The surface this nanobody covers on its target, a transposase IS200-like domain-containing protein, is built from several strands, their neighbouring loops and a helix. It mixes nonpolar and aromatic side chains with charged ones.

Target sequence: MARYRKESHTVSDIKYHFVWITKYRYEVLKGSVAFRLRELLRQGCEANGIEILKGGIQKDHVHMLLSCPTNIAPSEIMQRLKGRTSKLLQEEFPELRKKYWGQHIWGRGYFCGTVGEVDQKMIEEYIANQGKEEGNDNFKIGEE

Starting nanobody: EVQLVESGGGLVQAGGSLRLSCVASGISSRLGFMAWYRQPPGNERDWVATISDEETDYADSVKGRFTVSRDNAKNTLYLQMNSLEPEDTATYYCWDIPYSIWGQGTLVTVSS

Computed backbone of the complex, before any changes:
């Protein structure tokens, strides 16, 4: 709430809850891959004017609560984030590229729900509690 | 709150078929991103199938034999299981991926 009111620009933000999965549900988002994925997602969001309100990386799926400019459709957000991360992760991790034969590491589908202020805290708690990792960061990697 | 209830399990002979149902109730009425898992006796849960708005995927062990579908008007996810084998014996769970909600499960026993 206060963030929207303190940003003195005319573009409104919309909060989305995004969830997407690895192709075939392979549990590849762990160790160095998971840490690098988090970096790439932060970079992709920053480059597009997207704020990560809460994030979580599990072994085979990603949850993100994002505050996004209204001029970018959810499908375009997903295309940009999934495309970039699939490309760069496979360039940096040969075992991942081999497992997917250079194809997309993500399933084509995703979940996107518009988030109001009433349900934001509930969604943040879902994301924070999925891995039992307790961090001070708003973007956690689950290993439990 | 969203709740998931599985049904349709039972005892079946090898080569037989069953159709499992997963009925969703609560605030969310959309089954946009769901999965089936199974837990064989004494083992961990294994992924079986995933359905989204854009695709359906299956574990290799069930591909060609199992089909996932949904009926959004009834808030119901289905798993059609054909050509059942004893290795398919498990408790089957549906899972709402976005909110990490699991059903209580339905037991399927496949006898030789």
């Amino acid at each position: 709430m206060a963030r929207y009111r303190k940003e003195s620009h005319t573009v409104s933000d919309i909060k989305y809850h995004f969830v997407w999965i690895t192709k075939y549900r392979y549990e590849v988002l762990k160790g160095s891959v998971a840490f690098r994925l988090r970096e790439l997602l932060r970079q992709g969001c920053e480059a597009n004017g997207i704020e990560i309100l809460k994030g979580g990386i599990q072994k085979d799926h990603v949850h993100m609560l994002l505050s996004c400019p209204t001029n970018i459709a959810p499908s375009e957000i997903m295309q940009r984030l999934k495309g970039r991360t699939s490309k760069l992760l496979q360039e940096e991790f040969p075992e991942l590229r081999k497992k997917y034969w250079g194809q997309h590491i993500w399933g084509r589908g995703y979940f996107c729900g518009t988030v109001g202020e009433v349900d934001q805290k509930m969604i943040e708690e879902y994301i924070a509690n999925q891995g039992k990792e307790e961090g001070n960061d708003n973007f956690k990697i689950g290993e439990e | 709150e969203v709740q998931l209830v599985e049904s349709g399990g039972g005892l079946v002979q090898a080569g037989g078929s069953l159709r499992l149902s997963c009925v969703a109730s609560g605030i969310s009425s959309r089954l946009g991103f769901m999965a089936w898992y199974r837990q064989p006796p004494g083992n961990e849960r294994d992924w079986v199938a995933t359905i989204s708005d854009e695709e359906t995927d299956y574990a290799d062990s069930v591909k060609g034999r199992f089909t996932v579908s949904r009926d959004n008007a009834k808030n119901t996810l289905y798993l059609q299981m054909n050509s059942l084998e004893p290795e398919d014996t498990a408790t089957y769970y549906c899972w709402d991926i976005p909110y990490s909600i699991w059903g209580q499960g339905t037991l399927v026993t496949v006898s030789s």

All structures and outcomes here are computed, from assessments of predicted interfaces, and none is measured. Numbering runs sequentially along each chain, without an antibody scheme. Each candidate carries two binder edits and is compared with the baseline, the best design so far.

## Positions 33 and 100

The first candidate changes Phe33 to Trp in CDR1 and Ser100 to Asn in CDR3. Phe33 rests on the target's Val19, Trp20, Ile21 and Phe111, while Ser100 hydrogen-bonds to its Gln130. The candidate ranks worse, and no reliable pose emerges. The larger indole may crowd this nonpolar patch, though either edit could be responsible.

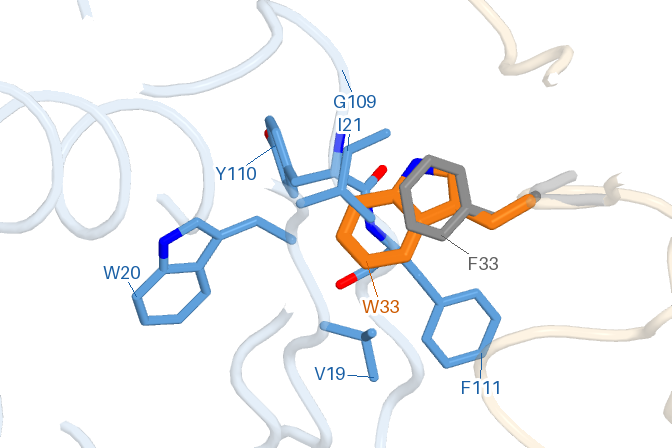
Phe33 to Trp, overlaid on the earlier pose near Val19, Ile21 and Phe111, with the old side chain gray, the new one orange and target residues blue. Only one of the repeated predictions is pictured each time, with dashes for its possible hydrogen bonds; a bond that most other predictions lack is treated as absent in the text.

## Positions 29 and 54

Ser29 to Tyr alters a CDR1 residue with no stable target contact, and Glu54 to Gln a CDR2 residue that grazes the target's Arg108, Gly109 and Tyr110. This pair ranks better and becomes the baseline.

Tyr29 finds no lasting contact either. Gln54 lies against Gly109 and Tyr110, hydrogen-bonding to the Tyr110 backbone and, through its own backbone, to Arg108. An amide can donate hydrogen bonds as well as accept them, which may suit this loop, although the edit is not tested alone. Binder Ser100 gains contact with target Tyr126, while binder Trp47 loses target Tyr24, Thr50 loses its packing on Ile21, and Asp57 its salt bridge to Lys23.

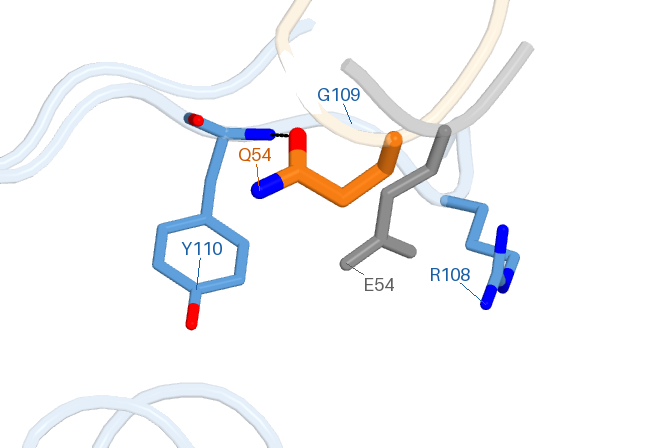
Glu54 to Gln beside target Arg108, Gly109 and Tyr110.

## Positions 35 and 52

Next come Ala35 to Gly in CDR1 and Ser52 to Arg in CDR2, where the old residues only brush the target's Arg25 and Gly109, respectively. The result ranks far worse and cannot be placed with confidence. Glycine may loosen the binder's strand, or arginine may be unwelcome near target Arg108.

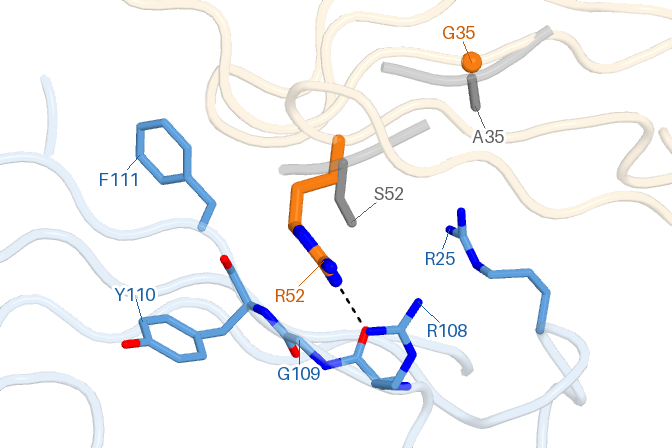
Ser52 to Arg and Ala35 to Gly, with target Arg25, Arg108 and Gly109.

## Positions 54 and 99

Gln54 to Glu reverts the residue bonded to the target's Arg108–Tyr110 loop, and Tyr99 to Phe alters a CDR3 ring lying against target His17 and Ile123. Together they rank far worse, leaving the pose uncertain. Both remove a side-chain hydrogen-bond donor, but their effects cannot be separated.

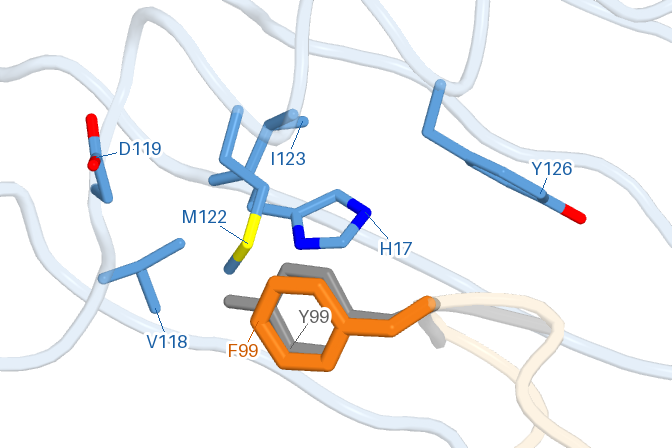
Tyr99 to Phe, overlaid on the earlier pose near target His17, Ile123 and Tyr126.

## Positions 97 and 99

In CDR3, Ile97 to Thr accompanies Tyr99 to Trp. Ile97 skims the target's Val19, Arg25, His63 and Tyr126, and Tyr99 sits against His17 and Ile123. The ranking is far worse, with no dependable pose. Since Phe99 also appears in a losing pair, an aromatic ring alone may be insufficient here.

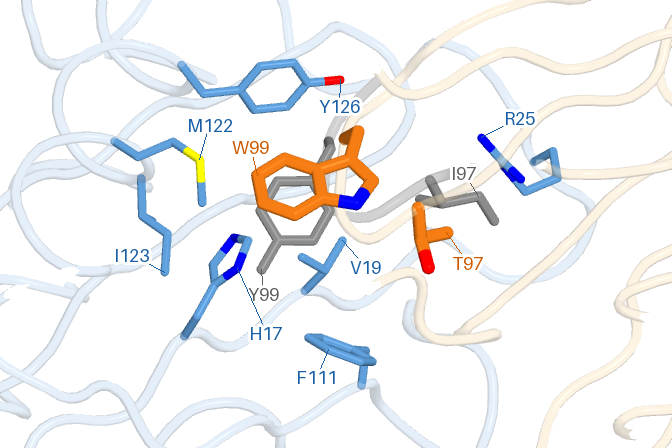
Tyr99 to Trp and Ile97 to Thr, with target His17, Val19, Ile123 and Tyr126.

## Positions 54 and 100

This candidate combines Gln54 to Asp, at the target's Arg108–Tyr110 loop, with Ser100 to Gly, where serine meets target Tyr126. It ranks far worse, and its placement is unresolved. Like glutamate, aspartate lacks the amide's donor group, while glycine could make CDR3 too flexible.

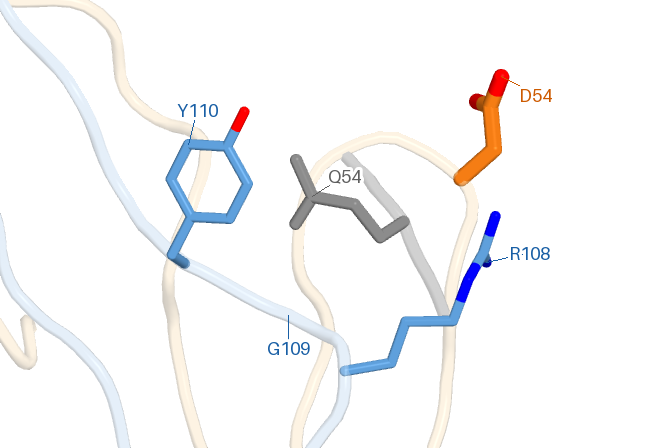
Gln54 to Asp, overlaid on the earlier pose beside target Arg108, Gly109 and Tyr110.

## Positions 50 and 97

Thr50 to Ser trims a CDR2 residue in faint contact with the target's Ile21 and Arg25. Ile97 to Met replaces one that skims Val19, Arg25, His63 and Tyr126. The pair ranks far worse and yields no trustworthy pose. Such light contacts do not explain the drop.

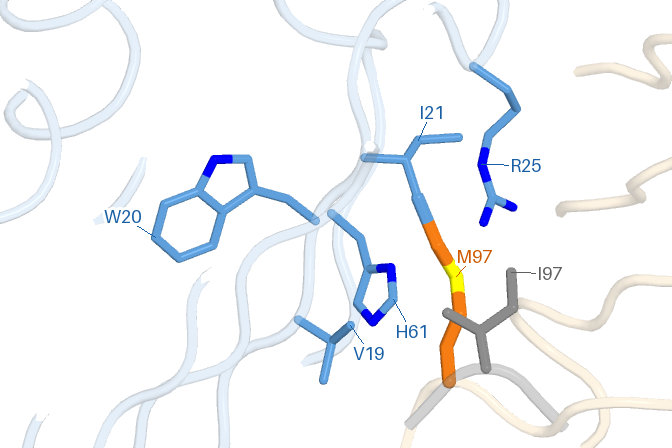
Ile97 to Met near target Val19, Ile21 and Arg25.

## Positions 33 and 98

Phe33 to Trp is now paired with Pro98 to Arg in CDR3. Phe33 covers the target's Val19, Ile21, Gly109, Tyr110 and Phe111; Pro98 also meets Phe111, and its backbone hydrogen-bonds to His63. The candidate ranks far worse, without a settled pose. Added bulk and charge around Phe111 are plausible causes, as is losing proline's rigidity.

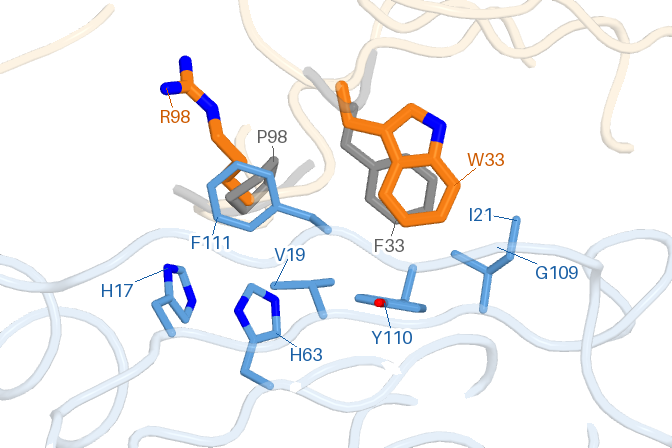
Phe33 to Trp and Pro98 to Arg, with target Val19, His63 and Phe111.

## Positions 35 and 52 again

Ala35 to Phe and Ser52 to Gly revisit the residues brushing target Arg25 and Gly109. These edits rank far worse, and the pose is indeterminate. A ring may not fit where alanine sat, and glycine may slacken CDR2.

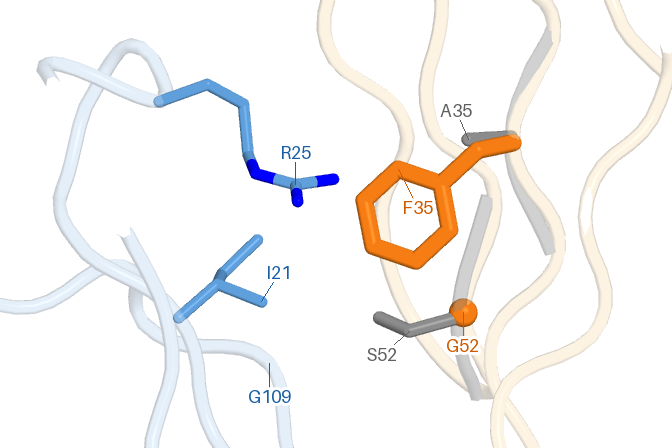
Ala35 to Phe and Ser52 to Gly, overlaid on the earlier pose near target Ile21, Arg25 and Gly109.

## Positions 33 and 100 again

Phe33 to Ile changes the ring over the target's Val19–Phe111 patch, and Ser100 to Phe the residue against its Tyr126. The outcome is a far worse ranking with no credible pose. Isoleucine's branching close to the backbone may fit poorly, or Phe100 may crowd the target helix.

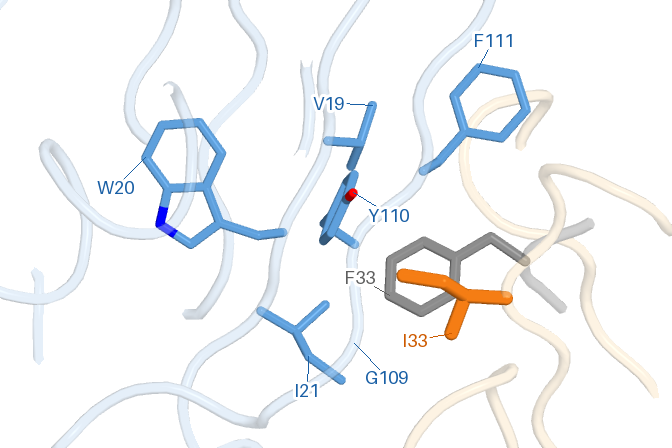
Phe33 to Ile beside target Val19, Ile21 and Phe111.

## Positions 55 and 100

Glu55 to Asp shortens a CDR2 residue that lies along target Arg108 and hydrogen-bonds to its backbone. Ser100 to Asn changes the neighbour of target Tyr126. The candidate ranks better, and both edits are carried forward.

Asp55 keeps the packing but loses the hydrogen bond, and Asn100 merely grazes target Gln130, so the contacts do not explain the gain. Asn100 is evidently tolerated here, which makes Trp33 the likelier problem in the first candidate.

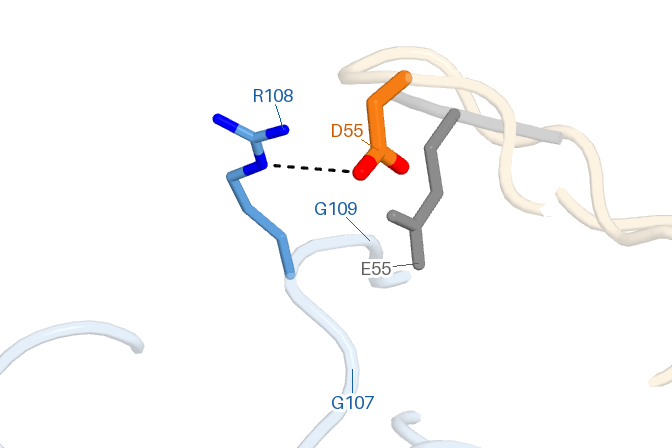
Glu55 to Asp beside target Gly107, Arg108 and Gly109.

## Positions 33 and 57

Phe33 to Met, over the target's Val19–Phe111 patch, comes with Asp57 to Leu in CDR2. In this baseline, Asp57 again forms a salt bridge with target Lys23. The combination ranks far worse and has no convincing pose. Leucine cannot pair with that charge, although flexible methionine may share the blame.

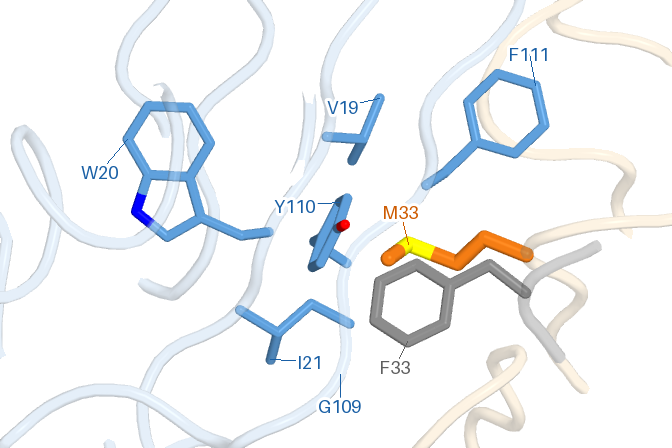
Phe33 to Met near target Val19, Ile21 and Phe111.

## Positions 55 and 97

Asp55 to Ser removes the charge lying against target Arg108, and Ile97 to Gly removes a side chain grazing Val19, Ile21 and His63. The ranking is essentially unchanged, so the baseline stays.

Ser55 still meets Arg108, and Gly97 lightly touches Val19 and His63. Binder Phe33 gains contact with target Trp20, framework Tyr37 hydrogen-bonds to target Asp60, and binder Asp57 forms a salt bridge with Arg108. These gains may offset whatever is lost.

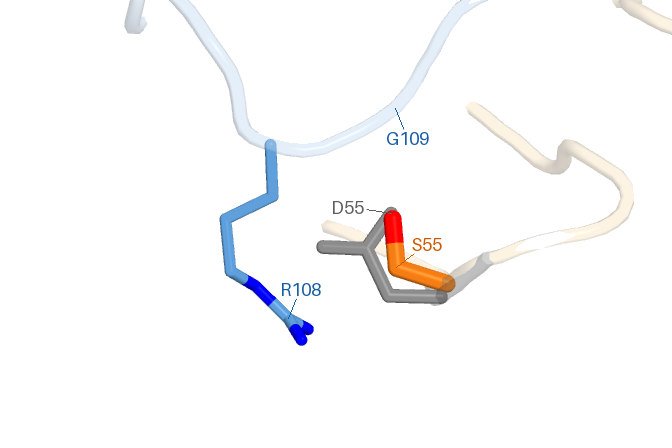
Asp55 to Ser beside target Arg108 and Gly109.

## Positions 33 and 95

Phe33 to Leu replaces the ring covering the target's Val19, Ile21, Gly109, Tyr110 and Phe111. Trp95 to Gln, in CDR3, replaces one pressed against its Arg25 and His61. This candidate ranks better and takes over as the baseline.

Leu33 retains Val19, Tyr110 and Phe111, while Gln95 hydrogen-bonds to Arg25, whose guanidinium suits an amide oxygen. Binder Ile97 now rests on Ile21, and Asp55 hydrogen-bonds to the Gly109 backbone. Smaller side chains may let the surfaces settle together, but Ile33 and Met33 appear in losing pairs, so shape or the accompanying edit probably matters too.

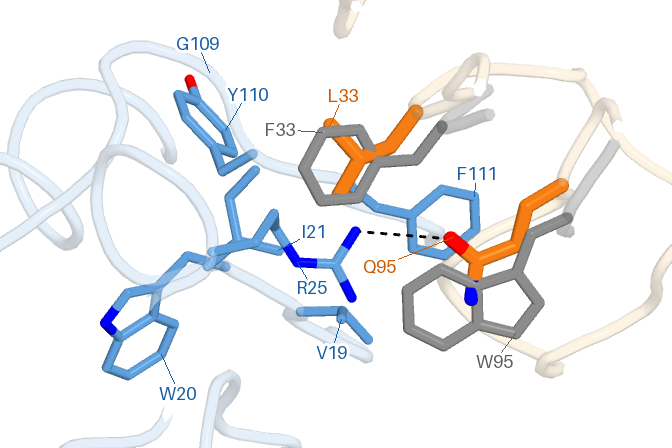
Phe33 to Leu and Trp95 to Gln, with target Val19, Arg25, Tyr110 and Phe111.

## Positions 97 and 98

Ile97 to Asp alters the residue resting on target Ile21. Pro98 to Leu alters one that contacts Val19 and Phe111 and hydrogen-bonds through its backbone to Tyr126. The pair ranks far worse, with no reliable placement. Charge beside Ile21 could be costly, and replacing proline may reshape CDR3.

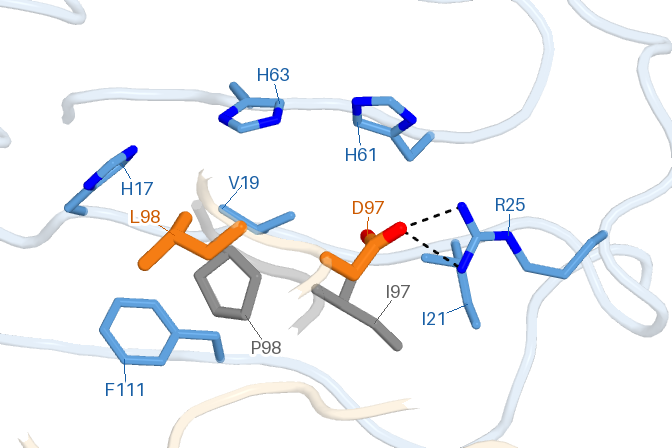
Pro98 to Leu and Ile97 to Asp, with target Val19, Ile21 and Phe111.

## What the predictions favor

The best design carries Tyr29, Leu33, Gln54, Asp55, Gln95 and Asn100. It ranks far better than the start, with a confidently predicted interface.

Final nanobody: EVQLVESGGGLVQAGGSLRLSCVASGISYRLGLMAWYRQPPGNERDWVATISDQDTDYADSVKGRFTVSRDNAKNTLYLQMNSLEPEDTATYYCQDIPYNIWGQGTLVTVSS

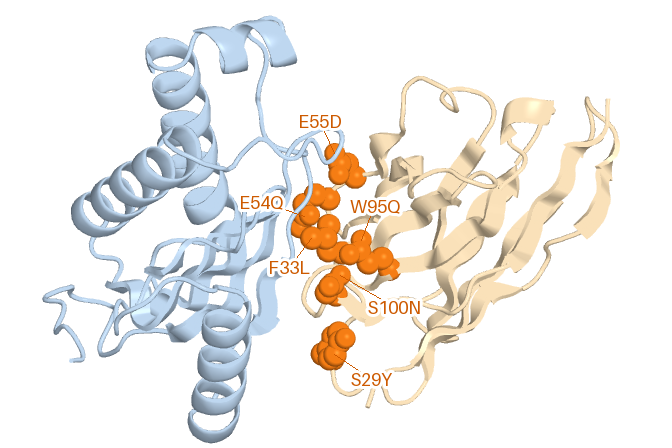
The final complex, with the target pale blue, the binder pale orange and side chains differing from the start as orange spheres.

The predictions favor compact nonpolar side chains over the target's Val19, Ile21 and Phe111, supplied by binder Leu33, Ile97 and Pro98, with Thr50 also on Ile21. Binder Tyr99 lies against target His17 and Tyr126, and framework Trp47 covers target Tyr24 and Arg25.

Around this centre, they favor polar partners: a neutral amide at binder position 54 for the Tyr110 backbone, an acid at 57 for Lys23, and Gln95 with Tyr37 to hydrogen-bond to Arg25. Position 55, against Arg108, appears to accept either aspartate or serine.

Changes to avoid include tryptophan at 33, an acid at 54, charge at 97, leucine at 57, and the replacements tried for Ala35, Ser52, Pro98 and Tyr99. Because every edit has a partner, these are inferences from pairs, and real binding remains untested.